The binder covers a face of strands, with bordering helices and loops, on a DUF3108 domain-containing protein from Pseudomonadota. It is an 88-residue minibinder. All structures and binding outcomes here are computed, and none has been measured.

Target: MNAHLPSQGRQKESGRRPFLLGALMLACAPIAARADADLAPGGMTFRDFAIADNGSSFNRIDPMIGSGAQPTQSRILTIDNAGGFARIRFDSIRTEVAMPLGWQAQEDWERGVGFSADKRYRMLVWRVDFAFEGVSDAEHYAATKAGTIQARKRGSRAEARKLADGSFLIVYQSVPGEGEVRAVFDLVVPRPGKPKEGVLMTLGVPMTDIERGLKLMALLKQKLRVEW

Starting binder: MSPVLVFLPEELQRRLLRFYRRFLREFGGPRNERLGFRFLNRLLHAIVFEGDWRPHVERFLDQFYRDDRRVRRFFRQLEEILREFYPD

Structure prediction before any mutation:
Amino acid sequence: MNAHLPSQGRQKESGRRPFLLGALMLACAPIAARADADLAPGGMTFRDFAIADNGSSFNRIDPMIGSGAQPTQSRILTIDNAGGFARIRFDSIRTEVAMPLGWQAQEDWERGVGFSADKRYRMLVWRVDFAFEGVSDAEHYAATKAGTIQARKRGSRAEARKLADGSFLIVYQSVPGEGEVRAVFDLVVPRPGKPKEGVLMTLGVPMTDIERGLKLMALLKQKLRVEW
Amino acid sequence: MSPVLVFLPEELQRRLLRFYRRFLREFGGPRNERLGFRFLNRLLHAIVFEGDWRPHVERFLDQFYRDDRRVRRFFRQLEEILREFYPD
């Protein structure tokens, strides 16, 4: 009868609820449920993740020369100071991403990485061969990843959903890290016409930043361009 | 090597690189070199972003080396290294 303030079920309805001990894990699932409703920046921009100093850098490790080689020049395509990001091309995977200003980037033959100065925000982009992952396509990949995490020890949770554009988002909560618990977002982008191929963009942040991390993933997704 | 190594403790980086070089020395050839490279990159992703290396090692061995007793025994070294740094 205490429908006097029924705000829980309805007002912040992203399909979540919450407050039991298991519900605390399910209430953290509201982050996943927010992803389910929409992957949107929520009023944030890249400036909210940038360092005011325009010191973005880009290093490329040349695998033919080894670890002592001079880094190849970064492929910074543009710097948008007002927007707070640099547009970067990872030539090895023919993929463009945006990075907040002040972040650093590195690349090898098969993947690109971006990270904040303290390395607590970490982004990875790579080409995925679903057959090598033991799955048939992006949907099978996302379901399998979420199922594997759920079947393991109860410390981490993962939930996957399909986005309106046919890509998939996996949200991992309470992931063990080096001295801190982390949140992780996987965006799985299937190749048009080639269901066994895709691109994975992974973002890792401190668990305490999971809501900011989701919004950053939305910003990153908006600027992701794949040349198939 | 993989840019994901930048997120690991330096001692772990050295031990993983040494393991990879030993794997190539023991089991070289184009197939094993390709599989080993892809495996290492996938393992690094699992460590840094998923926090659980065990399913990736098990799946890789079951998929590509199911009945290969020498390779499976060799990978016990890797599991020992990983358990030292990630005991849970």

Each step makes replacements in the best design so far and is compared with it. Residues numbered above 100 are the target's, and the rest are the binder's unless marked.

Does changing valine 4 to leucine and histidine 45 to tyrosine improve binding?

Prediction: Yes, and both carry forward. Leu4, in the opening loop, adds Val113 to its Leu124 contact. On helix 2, His45 hydrogen-bonds to Thr202, whereas the longer Tyr45 rests against it and hydrogen-bonds to Lys145 and Asp186. Either gain in reach could help.

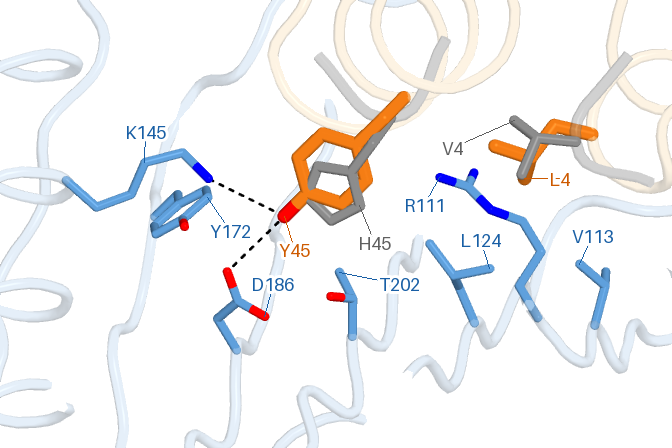
Histidine 45 to tyrosine and valine 4 to leucine near Val113, Leu124, Lys145 and Asp186, with old side chains gray, new ones orange and target residues blue. In every panel, a dashed line is a polar contact in that particular model; the description keeps to bonds found in a majority of the models.

Should phenylalanine 37 to leucine with aspartate 52 to glutamate count as a gain in binding?

Prediction: No, binding is about neutral, and neither is kept. Leu37 retains Trp109 but loses Glu110 and the target's Ser67. Glu52, in a loop, simply moves a salt bridge from Arg154 to Arg152.

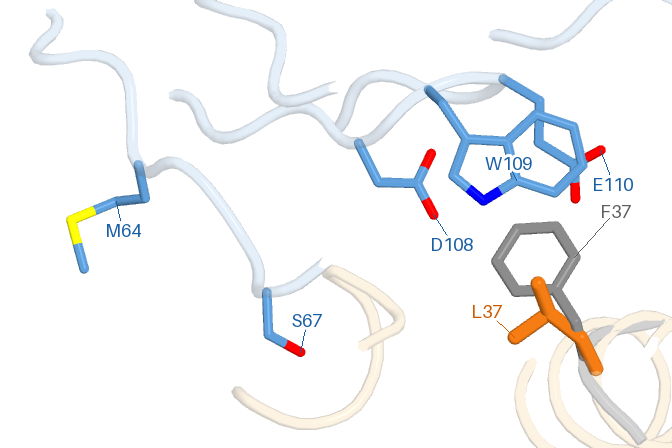
Phenylalanine 37 to leucine near Trp109, Glu110 and the target's Ser67.

Suppose we change phenylalanine 7 to isoleucine, phenylalanine 37 to leucine and phenylalanine 49 to methionine. What happens to binding?

Prediction: It decreases, so these are dropped. Ile7 loses Val113 and Lys119, Leu37 again loses Glu110, and Met49 exchanges Val184 and Gly204 for Leu203. Broad rings may cover the strands better.

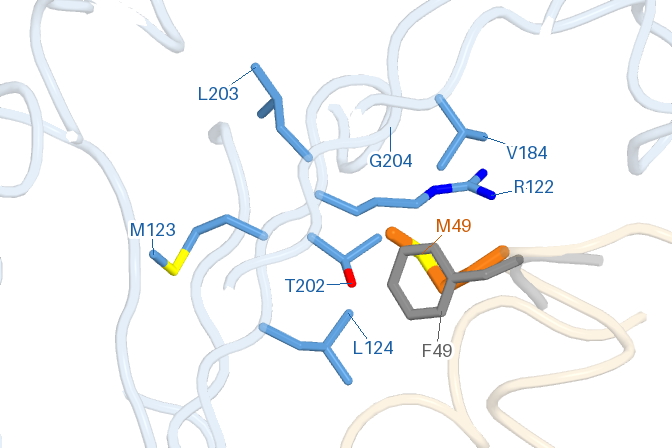
Phenylalanine 49 to methionine near Arg122, Leu124, Val184 and Thr202.

Leucine 4 to valine, glutamate 50 to glycine and arginine 73 to glutamate: keep or toss?

Prediction: Toss; binding worsens greatly. No reliable bound arrangement emerges, so the new contacts are unknown. Glycine cannot form Glu50's salt bridges to Lys145 and Arg152, a plausible cause. Valine also undoes the earlier lengthening, while Arg73 has no lasting contact to lose.

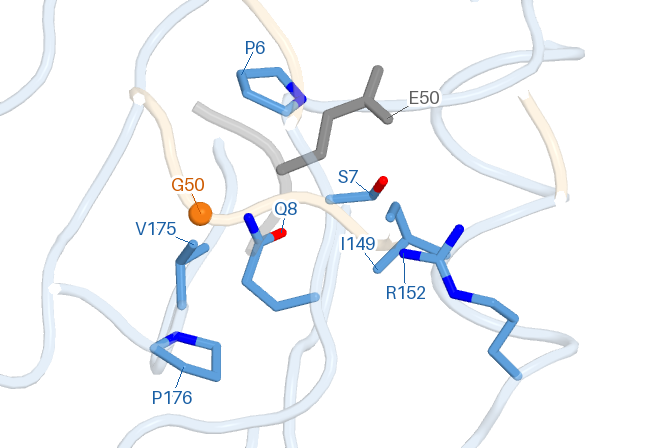
Glutamate 50 to glycine near Ile149 and Arg152.

Does binding get worse or better with valine 6 to methionine and leucine 44 to glutamate?

Prediction: Better, most likely, and both are kept. The binder shifts, and Met6 extends beyond Phe115 to Gln106 and Val113, though the backbone bond to Lys119 goes. Leu44 has no stable partner, whereas negatively charged Glu44 pairs with Arg111.

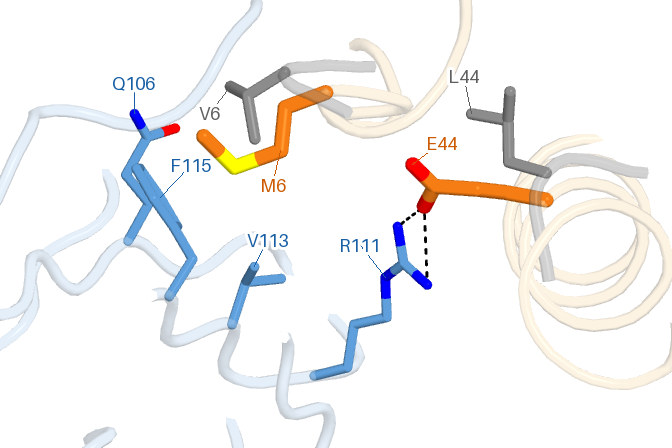
Valine 6 to methionine and leucine 44 to glutamate near Gln106, Arg111, Val113 and Phe115.

Is leucine 4 to lysine, with glutamate 33 to lysine and arginine 42 to valine, an improvement?

Prediction: No, a large regression, and it is discarded. The binder moves, Lys4 loses Val113, and Lys33 gives up a faint Trp109 contact. Arg42 lies against Trp126 and Phe132 and pairs with Glu133; short, uncharged valine only grazes Trp126, which may explain much of the loss.

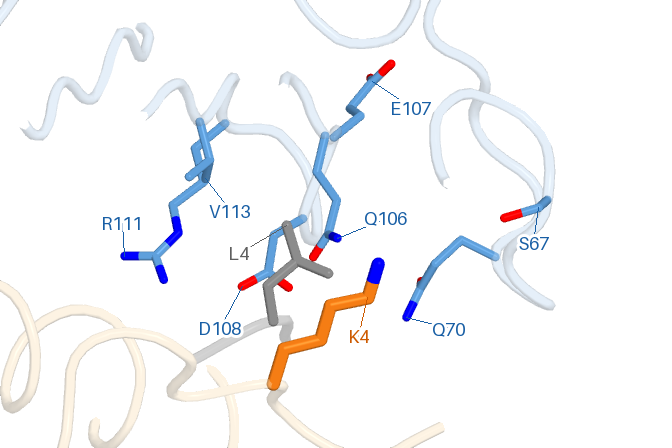
Leucine 4 to lysine near Gln106, Asp108 and Val113.

Do serine 2 to arginine, phenylalanine 7 to aspartate and arginine 38 to leucine make a gain-of-binding variant?

Prediction: No, it loses binding heavily and is rejected. Arg2, like serine, only brushes Asp108. As the binder repositions, Asp7 pairs with Arg122 but abandons Val113 and Phe115, and Leu38 loses a salt bridge to Glu110. The new charge pair seems a poor substitute for hydrophobic contact.

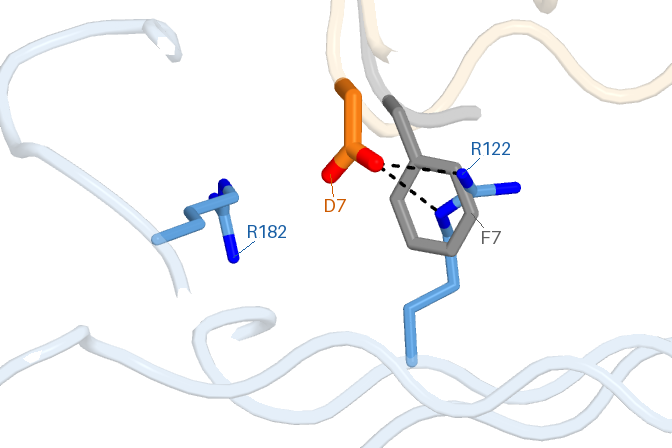
Phenylalanine 7 to aspartate near Arg122 and Arg182, with the old binder laid onto the new pose.

What happens to binding if we change phenylalanine 7 to tyrosine, phenylalanine 37 to tryptophan and phenylalanine 60 to methionine?

Prediction: It decreases, and none is kept. Tyr7 adds hydrogen bonds to the Gly114 and Met123 backbone, and Trp37 bonds to Asp108. However, Met60 on helix 3 largely leaves Phe132, and Tyr45 loses its Lys145 bond. These losses may outweigh the additions.

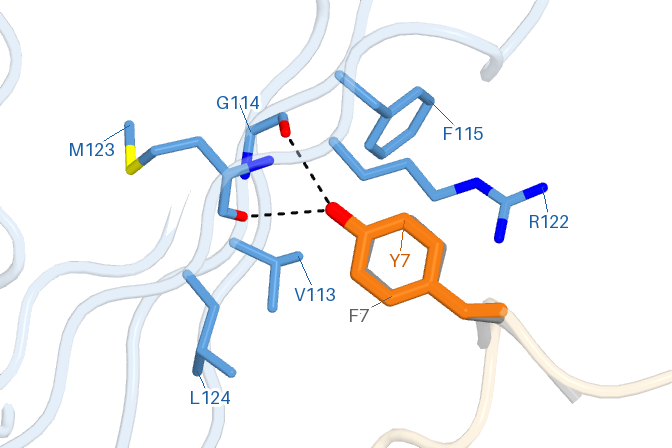
Phenylalanine 7 to tyrosine near Gly114, Phe115, Arg122 and Met123.

Keep or toss leucine 17 to arginine, tyrosine 20 to arginine and histidine 56 to phenylalanine?

Prediction: Keep; binding improves. None of these helix positions holds the target before or after, so their contacts do not explain the gain. The opening loop does rearrange, with Ser2 bonding to Arg111, which suggests an indirect effect.

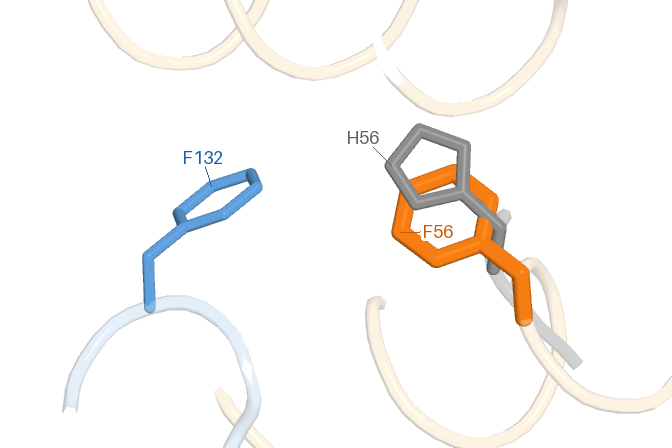
Histidine 56 to phenylalanine near Phe132.

Is binding worse or better with glutamate 26 to arginine and arginine 73 to glutamate?

Prediction: Most likely neither, so the best design so far stands. Both positions, on helices 1 and 4, lack lasting target contacts with either charge, which may be why the reversals are tolerated.

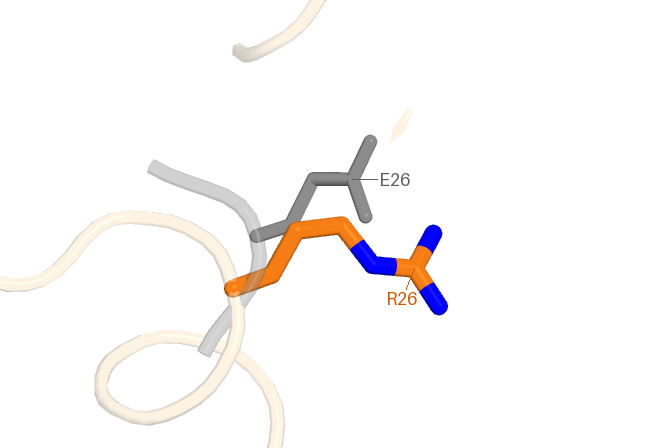
Glutamate 26 to arginine, with no target residue close enough to draw.

Does changing phenylalanine 7, asparagine 41 and glutamate 44 each to glutamine improve binding?

Prediction: No, a regression, and it is set aside. The binder shifts and Gln41 turns toward Trp109 and Trp126, keeping its backbone bond to Arg111. Gln7 scarcely meets Phe115, and Gln44 reduces the Arg111 salt bridge to a hydrogen bond. Both the ring and the charge are plausibly missed.

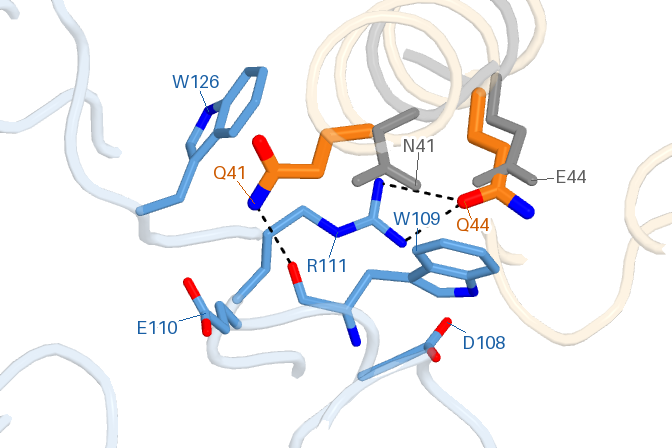
Asparagine 41 and glutamate 44 to glutamine near Trp109, Arg111 and Trp126.

Should methionine 6 to glutamine, phenylalanine 7 to tryptophan and glycine 51 to alanine be considered a gain?

Prediction: Yes, binding gains, and all carry forward. Gln6 stays against Phe115 and adds hydrogen bonds to Gln106 and Lys119. The larger Trp7 ring reaches Val113 as well as Phe115, Lys119 and Arg122. Alanine's methyl group settles against Ser174 and Pro176, where glycine makes only glancing contact. Any of these could contribute.

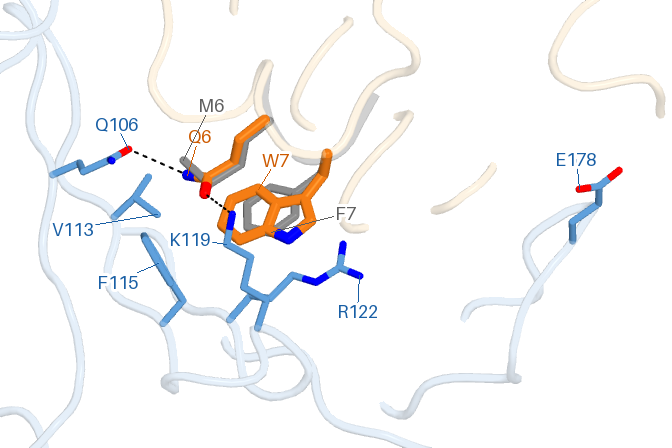
Phenylalanine 7 to tryptophan and methionine 6 to glutamine near Gln106, Val113, Phe115 and Lys119.

Suppose we introduce proline 3 to phenylalanine, phenylalanine 39 to tyrosine and tyrosine 45 to leucine. How does binding respond?

Prediction: It decreases sharply, so these are dropped. Phe3 gains contacts, including Phe115, but Gln6 loses that residue. Position 39 just skims Phe132 either way. Leu45 retains Leu124 and Trp126 but cannot hydrogen-bond to Lys145, Asp186 or Thr202, suggesting that this site needs more than hydrophobic bulk.

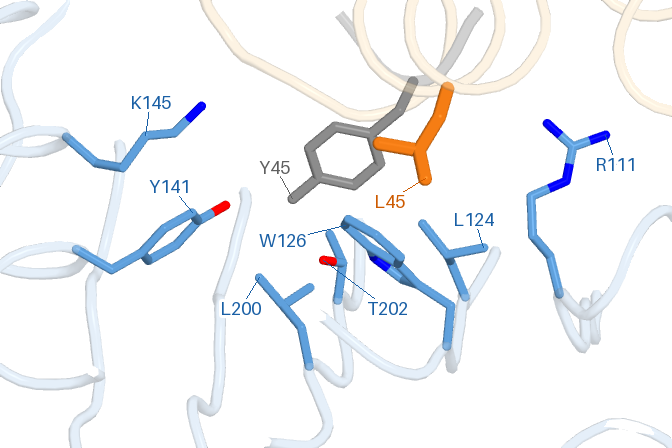
Tyrosine 45 to leucine near Leu124, Trp126, Lys145 and Thr202.

Arginine 38 to alanine and alanine 51 to arginine: keep or toss?

Prediction: Toss; binding worsens. Ala38 still meets Phe132 but loses the Asp129 salt bridge. Arg51 pairs with Glu178, yet leaves Ser174, and Phe49's backbone bond to Ser174 disappears. The new salt bridge apparently fails to compensate.

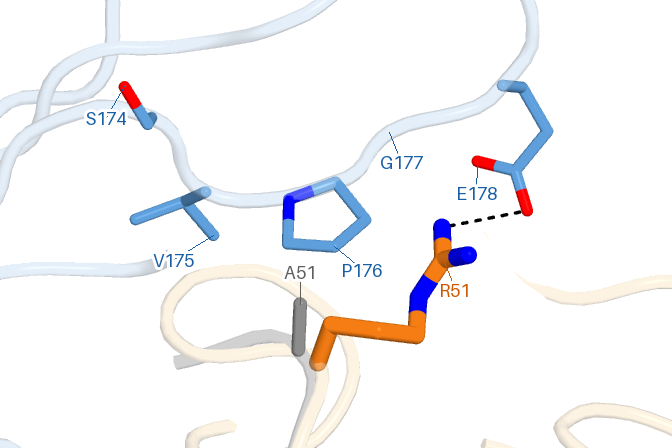
Alanine 51 to arginine near Ser174, Pro176 and Glu178.

Does binding get worse or better with glutamine 6 to glutamate, arginine 42 to glycine and arginine 54 to asparagine?

Prediction: Far worse, most likely, and none is kept. Glu6 pairs with Lys119 but loses Gln106 and Phe115. Asn54 removes a positive charge beside Arg152, along with most of that contact. Gly42, like valine earlier, forfeits Phe132 and Glu133, again pointing to Arg42's importance.

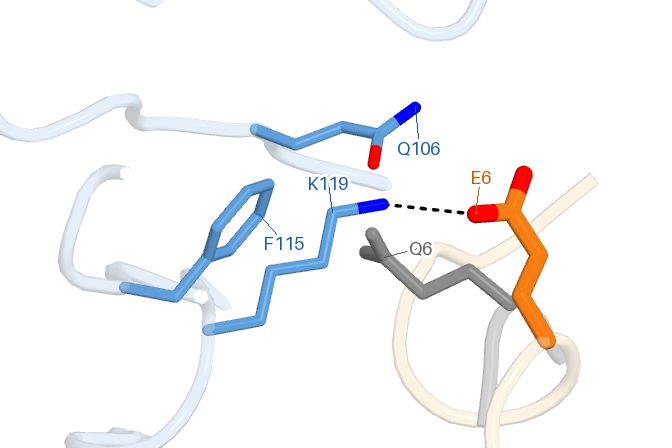
Glutamine 6 to glutamate near Gln106, Phe115 and Lys119.

Are arginine 38 to histidine, alanine 51 to threonine and aspartate 52 to tryptophan together an improvement?

Prediction: No, a large regression, and they are discarded. His38 loses the Asp129 salt bridge, and Trp52 touches Arg152 without aspartate's complementary charge. Thr51 trades its fit against Ser174 and Pro176 for a bond to the Val175 backbone. The missing charge pairs are plausible causes.

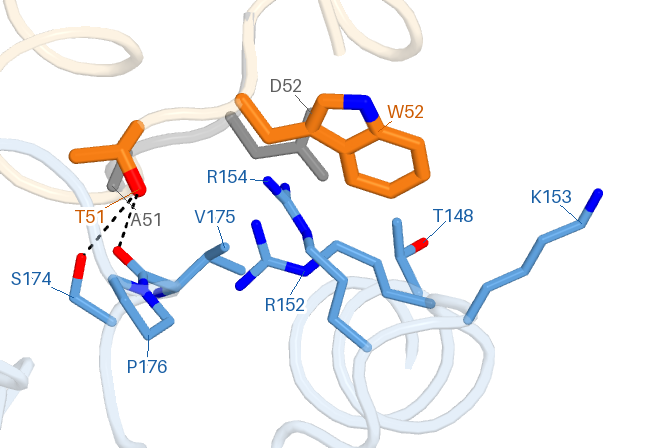
Alanine 51 to threonine and aspartate 52 to tryptophan near Arg152, Ser174, Val175 and Pro176.

The best design overall comes from the step introducing Gln6, Trp7 and Ala51. It also carries Leu4, Arg17, Arg20, Glu44, Tyr45 and Phe56, and is predicted to bind far better than the start, with a confidently modelled interface.

Final binder: MSPLLQWLPEELQRRLRRFRRRFLREFGGPRNERLGFRFLNRLEYAIVFEADWRPFVERFLDQFYRDDRRVRRFFRQLEEILREFYPD

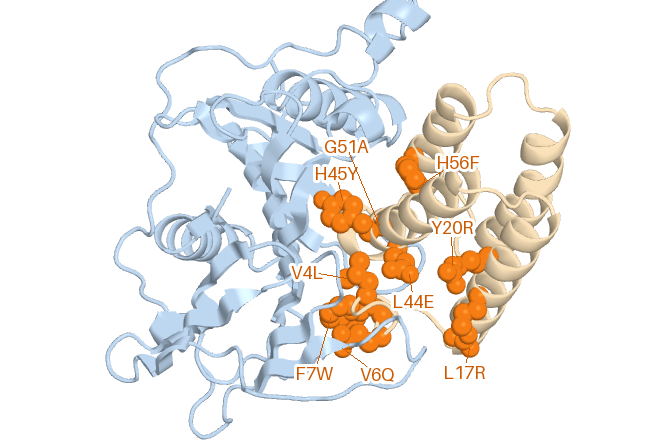
The final complex, with the target pale blue, the binder pale orange and side chains that differ from the start as orange spheres.

Because replacements come in groups, each position's role is an inference. The predictions favor aromatic rings against the target's strands: Trp7 over Val113 and Phe115, Phe49 on Arg122 and Leu124, and Tyr45 bonding to Lys145, Asp186 and Thr202. Leu4 and Gln6 add contact nearby, Phe60 and Phe64 cover Phe132, and small Ala51 fits beside Pro176.

Around this core they favor matched charges: Arg38 with Asp129, Arg42 with Glu133, Glu44 with Arg111, Glu50 with Lys145, and an acidic residue at 52 with Arg152. They argue against removing these charges, losing the ring at 7 or the tyrosine at 45, enlarging Ala51, or giving up hydrophobic contact for a new salt bridge.